An antibody at this site has to fit a helix end and an adjoining loop, where exposed backbone and a little hydrophobic surface lie among charged side chains. Covering such a surface displaces water, so the polar groups beneath need new partners. The target was the B component of the cellobiose-specific PTS enzyme II from Bacillota, and the binder was an antibody Fv. All structures and changes in binding described here were computed, not measured.

Target sequence: MNVLLACSAGMSTSLLVAKMKEAAAELGVEAEIWAVAQDKALVEIEKADVLLVGPQMRFMKKKYEAKGKEVGVPVEIIDAVAYGRVDGMAVMKRALELADK

Starting design: VH: EVQLLESGGGLVQPGGSLRLSCAASGFTISSSVMSWVRQAPGKGLEWVSSIAINEKYKYYADSVKGRFTISRDNSKNTLYLQMNSLRAEDTAVYYCARLYSVSLTDYYEEPVWGQGTTVTVSS VL: QAVLTQPASLSASPGASASLTCTLRSGFRRRLRRVYWYQQKPGSPPQYLLRYQSDSDKQQGSGVPSRFSGSKDASANAGILLISGLQSEDEADYYCMIYHGTSLVFGGGTKLTVL

In silico complex, binder last:
Amino acid sequence: MNVLLACSAGMSTSLLVAKMKEAAAELGVEAEIWAVAQDKALVEIEKADVLLVGPQMRFMKKKYEAKGKEVGVPVEIIDAVAYGRVDGMAVMKRALELADK
Amino acid sequence: EVQLLESGGGLVQPGGSLRLSCAASGFTISSSVMSWVRQAPGKGLEWVSSIAINEKYKYYADSVKGRFTISRDNSKNTLYLQMNSLRAEDTAVYYCARLYSVSLTDYYEEPVWGQGTTVTVSS
Amino acid sequence: QAVLTQPASLSASPGASASLTCTLRSGFRRRLRRVYWYQQKPGSPPQYLLRYQSDSDKQQGSGVPSRFSGSKDASANAGILLISGLQSEDEADYYCMIYHGTSLVFGGGTKLTVL
Repeated sequence: MNVLLACSAGMSTSLLVAKMKEAAAELGVEAEIWAVAQDKALVEIEKADVLLVGPQMRFMKKKYEAKGKEVGVPVEIIDAVAYGRVDGMAVMKRALELADK
Repeated sequence: EVQLLESGGGLVQPGGSLRLSCAASGFTISSSVMSWVRQAPGKGLEWVSSIAINEKYKYYADSVKGRFTISRDNSKNTLYLQMNSLRAEDTAVYYCARLYSVSLTDYYEEPVWGQGTTVTVSS
Repeated sequence: QAVLTQPASLSASPGASASLTCTLRSGFRRRLRRVYWYQQKPGSPPQYLLRYQSDSDKQQGSGVPSRFSGSKDASANAGILLISGLQSEDEADYYCMIYHGTSLVFGGGTKLTVL
């Protein structure tokens, strides 16, 4: 399963990805998880099964959702509490729910 | 050398039970996602069950859900499949396997299959 | 629900090449991701051959000859196992596999005959 994050660059994004990888292993899910900057997400979404959007990137939601519908990829804003707590398990479980549709 | 060795197969009547064992060597079973895969005579491979690194997460194919239970004993480095309410369609060779590439490591662990143990469910 | 479809059989001559396809169909038209390939000879367990996601994300199994390679046909949503320079010992059943959430999905298998 391929999970793409569109977030502003930074240490918290890298930590969230690492925590999500830990959660995927604990859950028994084969997953590739990576983050890209704002504009690169529109290209990279074609490789993804789910696009998760950082709360600070909410202004891009409509644009990402339009692209997601075009390529058949669900798009969702990451829960602000889970993002702030760097809760990789909560975010990874939500990604699984979205991928199952 | 990484090895998986299944045991506990045999002939059983419909409605009966069997417990399969899979002894692992060359790696620590609790550090991997472990799976059971079966193959009916002359048929293809069918995923049966997996147990995650966190052993509270256990998954089953719909065809066995409620009848089969996957577990492991970390002190014995052994994986189990408890099979209850057996049916004729459960007749197969059962393979223990490590098929999951864990995302916690930077290097890839290759898939490993056991030799298989045969379960025959027949009147 | 994800389904991997493989042709039931394929024949090719010694020294030729064989292309074994593995096509993903799912309810949401998911794109085929990383594909795992296994070889199985009669009376033996499956053996890992290789995995393929892309030319930059692939891995050859230990001891697997380089004449085995993976690729994809994106337009068909299919993985391809290419076996070049076919030898008699390549006669076997071949399975593709993918991860689907917390489960594994296998193709139905292809019996390769080398004539």

Numbering runs sequentially along each chain, without an antibody numbering scheme. Antibody residues are marked heavy-chain or light-chain, and unmarked residues belong to the target. Each variant was made from, and compared with, the working design, meaning the best one up to that point.

## Variant 1: light-chain 33

Tyrosine in place of light-chain Arg33, in CDR-L1, left predicted binding about the same and was not kept. The arginine had formed a salt bridge with Asp49 and hydrogen bonds to the Lys47 and Ala48 backbone. Tyrosine rested against Asp49 instead, perhaps offsetting those losses and that of the bond from light-chain Arg30 to Ala99.

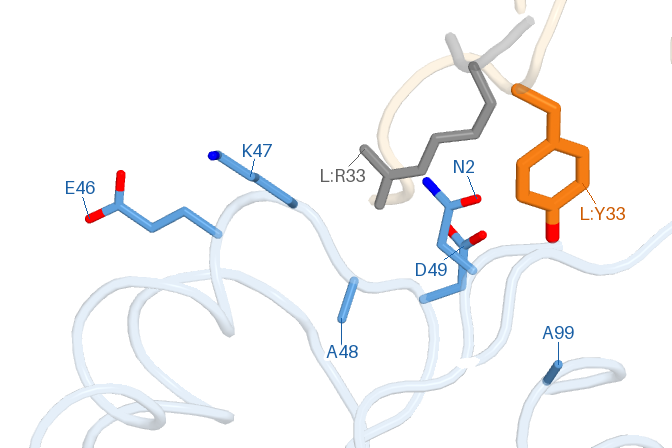
Tyrosine (orange) in place of light-chain Arg33 (gray), with target residues including Lys47, Ala48 and Asp49 in blue. Only one of the repeated predictions is pictured each time, with dashes for its possible hydrogen bonds; the text follows the consensus of the predictions, so the two can differ.

## Variant 2: heavy-chain 53

Leucine in place of heavy-chain Ile53, in CDR-H2, was predicted to boost binding and entered the working design. Both side chains only grazed Ala25 and Glu26, so the contacts did not explain the gain.

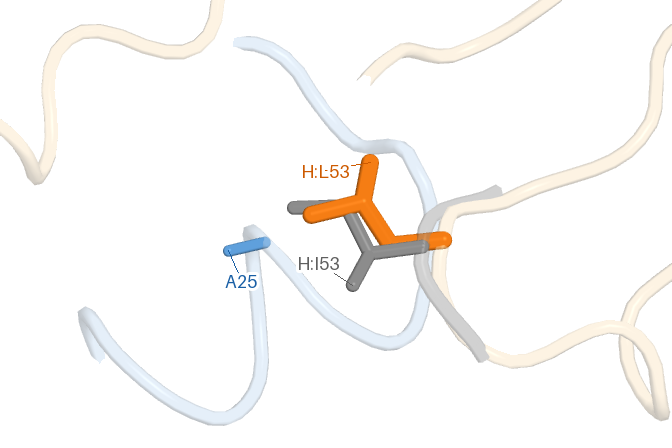
Leucine in place of heavy-chain Ile53, beside target Ala25.

## Variant 3: heavy-chain 53

With tryptophan in place of heavy-chain Leu53, computed binding went down. The larger ring lay more fully against Glu26, but heavy-chain Ala52 lost contact with Leu27, as did heavy-chain Asn54 with Glu26. Despite gains elsewhere, the bulk may have unseated its neighbours. Leucine stayed.

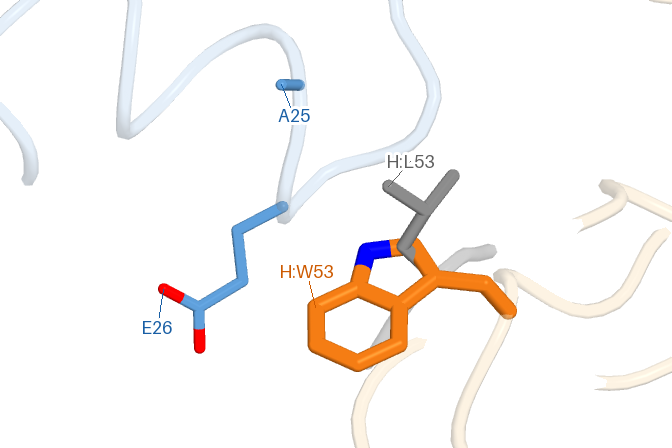
Tryptophan in place of heavy-chain Leu53, with target Ala25 and Glu26.

## Variant 4: heavy-chain 52

Arginine in place of heavy-chain Ala52 was predicted to diminish binding sharply. Alanine had sat against Leu27 at the helix end, whereas the variant could not be placed reliably on the target. A long, charged side chain probably had no room there.

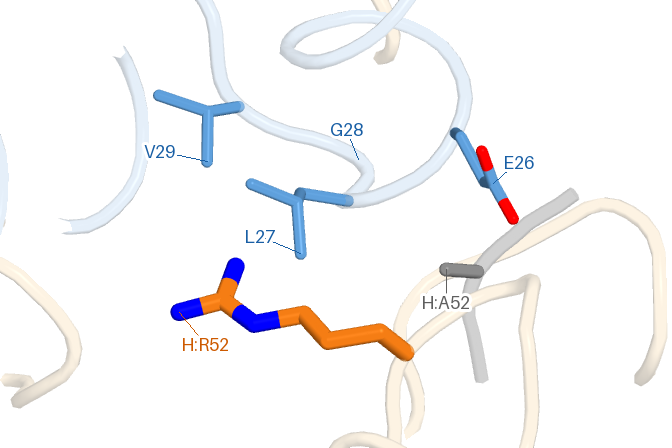
Arginine in place of heavy-chain Ala52, with target Glu26 through Val29.

## Variant 5: heavy-chain 100

Phenylalanine in place of heavy-chain Tyr100, in CDR-H3, made little difference to predicted affinity, and tyrosine stayed. Either ring covered Gly28, suggesting that the hydroxyl added little at this stage.

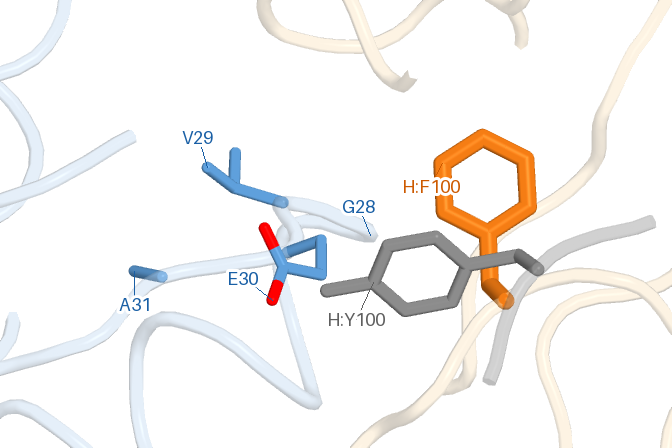
Phenylalanine in place of heavy-chain Tyr100, with target Gly28 through Ala31.

## Variant 6: heavy-chain 54

The variant with serine in place of heavy-chain Asn54 was predicted to bind worse. Asparagine had pressed against Glu26, which the shorter serine hardly reached, and heavy-chain Leu104 also lost contact with Ala25. Side-chain reach seemed to matter here.

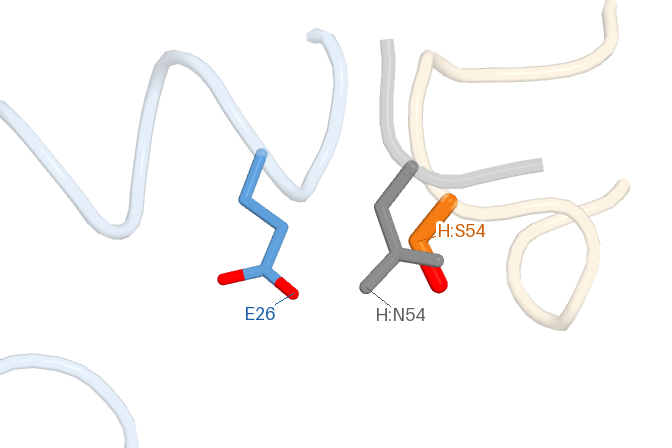
Serine in place of heavy-chain Asn54, beside target Glu26.

## Variant 7: light-chain 31

Glutamate in place of light-chain Arg31 lowered predicted affinity. Arginine had only brushed Glu46, and glutamate made no lasting contact. Repulsion between the acidic side chains was a plausible cause.

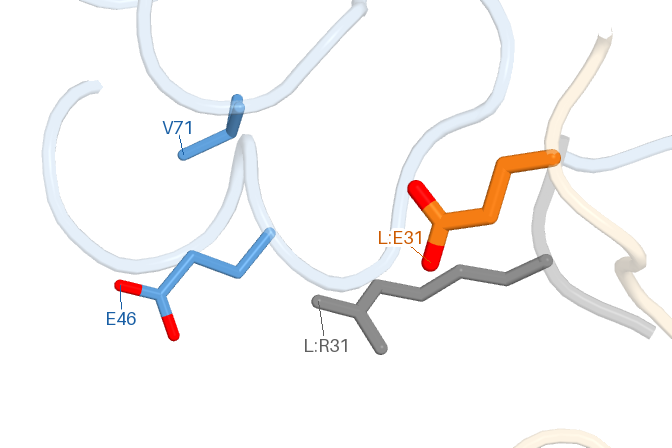
Glutamate in place of light-chain Arg31, with target Glu46 and Val71.

## Variant 8: heavy-chain 59 and 104

Leucine in place of heavy-chain Tyr59, together with glutamine in place of heavy-chain Leu104, was inferior by the score. The tyrosine's hydrogen bond to the Leu27 backbone vanished, as leucine has no hydroxyl to offer. Glutamine still met Lys21 and Glu22 but no longer Ala25. Either swap could have been responsible.

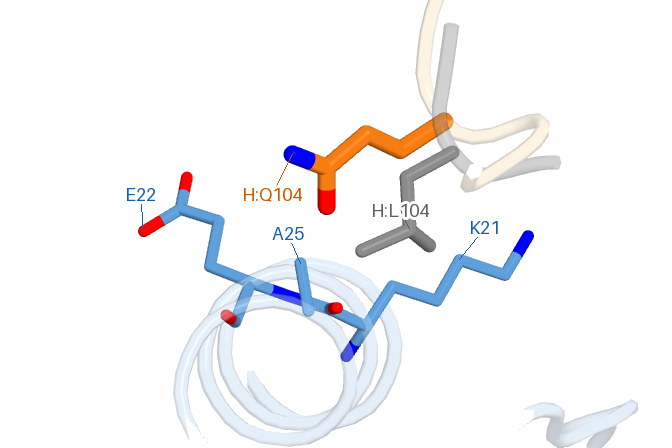
Glutamine in place of heavy-chain Leu104, with target Lys21, Glu22 and Ala25.

## Variant 9: heavy-chain 52 and light-chain 34

With aspartate in place of heavy-chain Ala52 and histidine in place of light-chain Arg34, computed binding went down steeply. No dependable model of the complex emerged. The pair put a charge where alanine had met Leu27 and removed an arginine that had formed a salt bridge with Glu30. Both changes could have hurt.

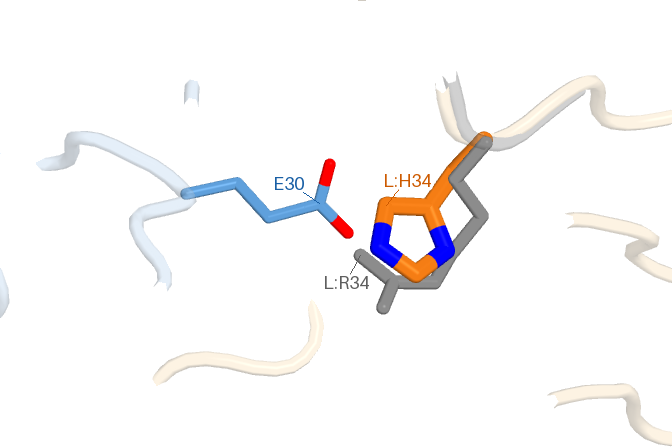
Histidine in place of light-chain Arg34 near target Glu30, with the variant overlaid on the earlier design's pose.

## Variant 10: heavy-chain 57

Phenylalanine in place of heavy-chain Tyr57 was level by the score and was not adopted. Both rings leaned on Leu27, so the aromatic surface apparently sufficed in this setting. A new bond from light-chain Arg31 to the Glu46 backbone brought no evident advantage.

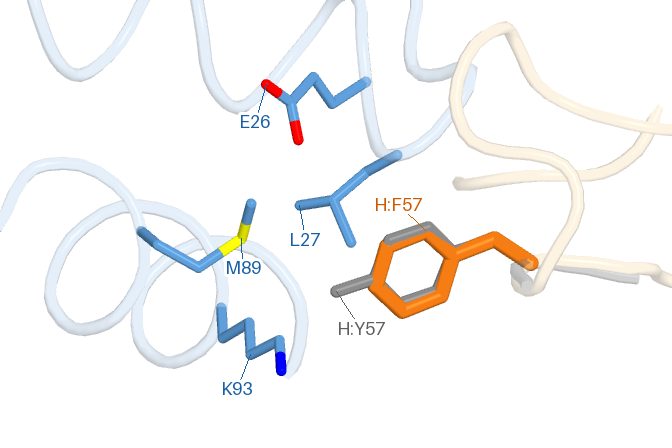
Phenylalanine in place of heavy-chain Tyr57, with target Glu26, Leu27, Met89 and Lys93.

## Variant 11: heavy-chain 52 and light-chain 30

Glycine in place of heavy-chain Ala52, combined with isoleucine in place of light-chain Arg30, was predicted to boost binding. Both swaps were carried forward. Where alanine had rested on Leu27, glycine only skimmed Ala25 through Gly28, and isoleucine gave up the arginine's hold on Ala99.

Although some other contacts were also lost, heavy-chain Leu53 gained a backbone-to-backbone hydrogen bond with Ala25, heavy-chain Tyr59 settled against Leu27, and light-chain Arg29 bonded to the Val71 backbone. Removing the methyl group may have let CDR-H2 sit closer, but neither swap was tested alone.

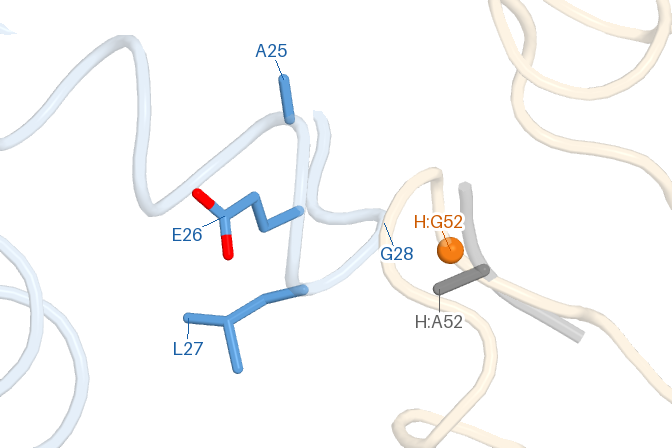
Glycine in place of heavy-chain Ala52, with target Ala25 through Gly28.

## Variant 12: heavy-chain 57 and 100

With arginine in place of both heavy-chain Tyr57 and heavy-chain Tyr100, predicted affinity was far lower. By then, the first tyrosine lay against Glu26, Leu27, Met89 and Lys93 and hydrogen-bonded to that lysine. The second touched Glu30 and bonded to the Val29 backbone. The variant's position on the target was uncertain, possibly because flexible, charged side chains could not replace one or both rings.

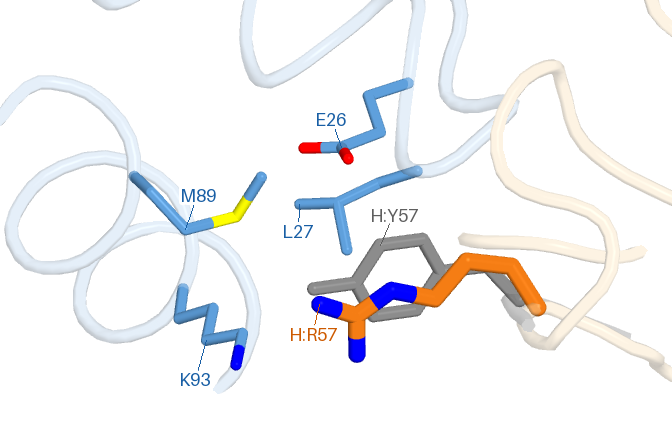
Arginine in place of heavy-chain Tyr57, with target Glu26, Leu27, Met89 and Lys93.

## Variant 13: light-chain 99

Threonine in place of light-chain Tyr99, in CDR-L3, was predicted to boost binding greatly and joined the working design. Tyrosine had simply lain against Glu30, while threonine kept that contact and added a hydrogen bond. Heavy-chain Tyr100 and heavy-chain Val102 also closed onto Gly28. Light-chain Arg29 switched from the Val71 backbone to that of Glu46, and heavy-chain Leu53 lost its bond to Ala25. The smaller side chain probably gave Glu30 a polar partner while letting the target loop settle against CDR-H3.

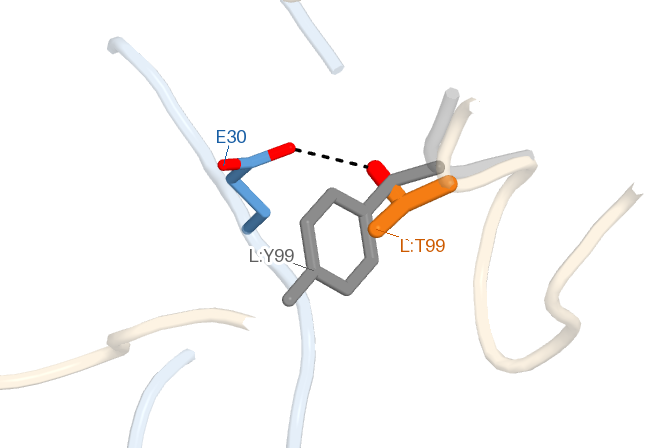
Threonine in place of light-chain Tyr99, beside target Glu30.

## Variant 14: light-chain 31

Lysine in place of light-chain Arg31 left computed binding essentially unchanged, and arginine stayed. The hydrogen bond to the Glu46 backbone disappeared without a replacement. Set beside the glutamate variant, this suggested that charge mattered more here than that particular bond.

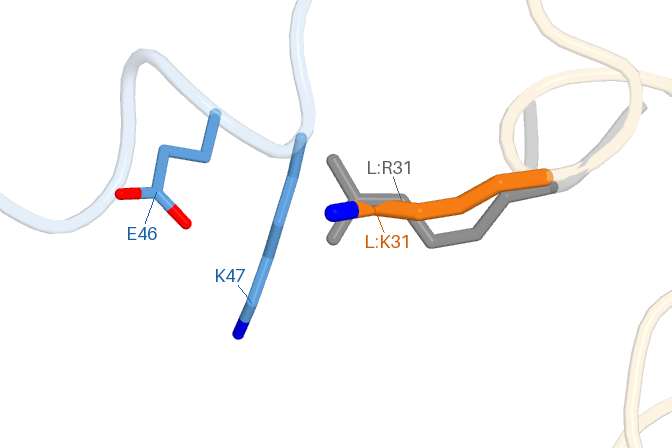
Lysine in place of light-chain Arg31, with target Glu46 and Lys47.

## Variant 15: heavy-chain 53 and 102

A variant with asparagine in place of heavy-chain Leu53 and methionine in place of heavy-chain Val102 was predicted to bind worse. Asparagine still touched Ala25, but its backbone bonded there instead of to Glu26, and heavy-chain Asn54 also lost its backbone bond to Glu26. Methionine reached Ala24, Val29 and Glu30 but left Gly28. Wider contact and a new salt bridge from heavy-chain Lys56 to Glu26 apparently did not compensate, though the effects of the swaps could not be separated.

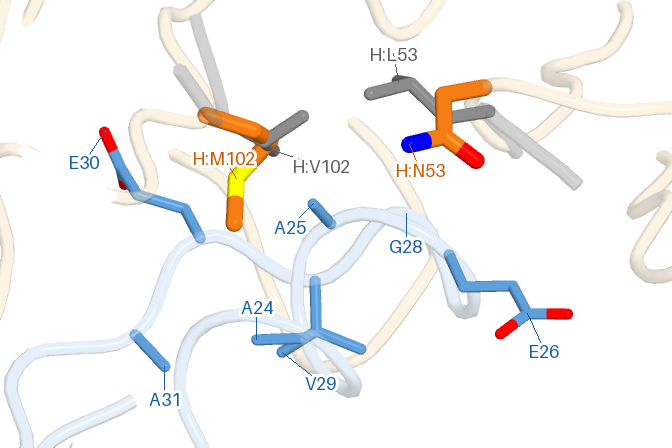
Methionine in place of heavy-chain Val102 and asparagine in place of heavy-chain Leu53, with target residues including Ala25, Glu26 and Gly28.

## Variant 16: light-chain 33

Leucine in place of light-chain Arg33 was predicted to diminish binding. The salt bridge with Asp49 was lost, and leucine found no stable partner. Tyrosine, tolerated in the starting design, had still touched Asp49, so some contact with that residue may have mattered more than charge itself.

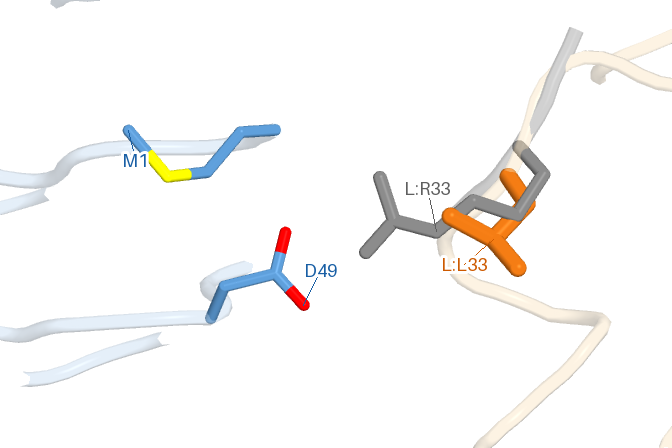
Leucine in place of light-chain Arg33, with target Met1 and Asp49.

## Variant 17: light-chain 32 and 36

Phenylalanine in place of light-chain Leu32, along with lysine in place of light-chain Tyr36, gave lower predicted affinity. Phenylalanine kept the contact with Lys47 but traded Asp49 for Glu46. Lysine replaced the tyrosine's packing and hydrogen bond at Glu30 with a salt bridge, while light-chain Arg34 lost its own bridge there. The new ion pair may merely have displaced an existing one, although the phenylalanine could also have contributed.

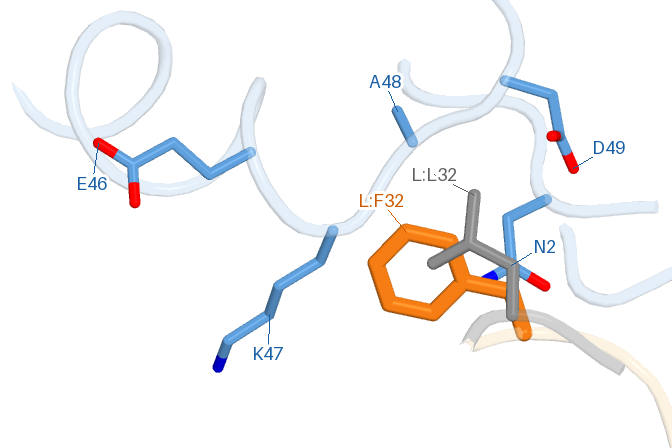
Phenylalanine in place of light-chain Leu32, with target residues including Glu46, Lys47 and Asp49.

## Variant 18: heavy-chain 109

With glutamine in place of heavy-chain Glu109, computed binding held about steady, and the swap was not kept. Neither side chain engaged the target consistently.

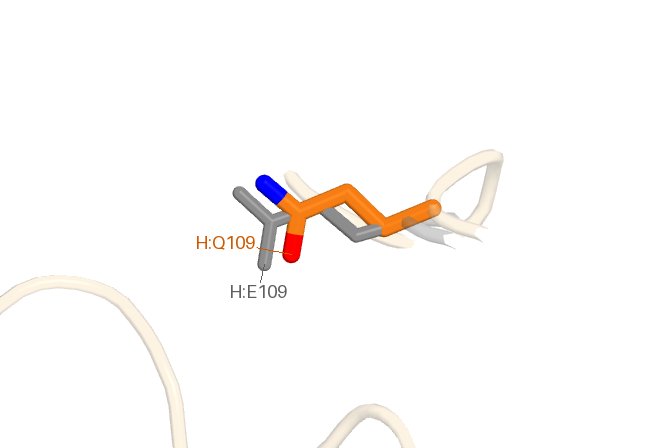
Glutamine in place of heavy-chain Glu109, with no target residue near enough to show.

## The resulting design

Variant 13 was the best overall and was predicted to bind far better than the start. It carried leucine in place of heavy-chain Ile53, glycine in place of heavy-chain Ala52, isoleucine in place of light-chain Arg30 and threonine in place of light-chain Tyr99. Its interface was modelled with confidence.

Final design: VH: EVQLLESGGGLVQPGGSLRLSCAASGFTISSSVMSWVRQAPGKGLEWVSSIGLNEKYKYYADSVKGRFTISRDNSKNTLYLQMNSLRAEDTAVYYCARLYSVSLTDYYEEPVWGQGTTVTVSS VL: QAVLTQPASLSASPGASASLTCTLRSGFRIRLRRVYWYQQKPGSPPQYLLRYQSDSDKQQGSGVPSRFSGSKDASANAGILLISGLQSEDEADYYCMITHGTSLVFGGGTKLTVL

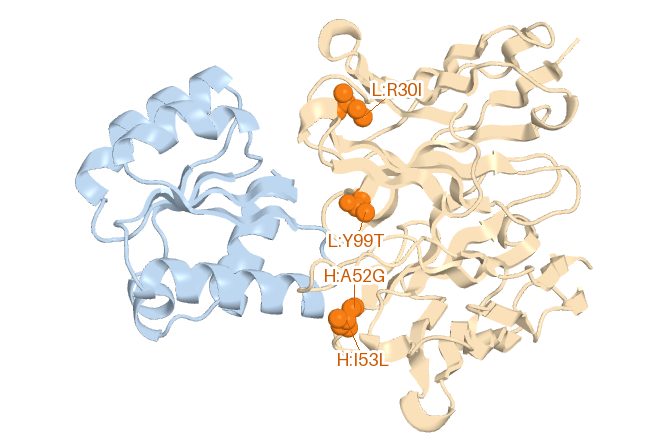
The final complex, with the target pale blue, the binder pale orange and the side chains that differ from the start as orange spheres.

## What this target wants

The predictions favored a close fit around target Ala25 through Glu30. In CDR-H2, that meant a very small residue at heavy-chain 52, leucine at heavy-chain 53 and asparagine over serine at heavy-chain 54. Aromatic rings at heavy-chain 57, 59 and 100 covered Leu27 and Gly28, while heavy-chain Val102 and heavy-chain Leu104 supplied aliphatic contact along the helix.

On the light-chain side, the predictions favored partners for the target's acids. Glu30 was met by a small hydrogen-bonding residue at light-chain 99, supported by light-chain Arg34 and light-chain Tyr36. A positive charge suited light-chain 31, near Glu46, and light-chain 33 did best with a side chain that reached Asp49.

The models argued against bulk or charge at heavy-chain 52, tryptophan at heavy-chain 53, an acid at light-chain 31, and exchanging the rings at heavy-chain 57 and 100 together for arginine.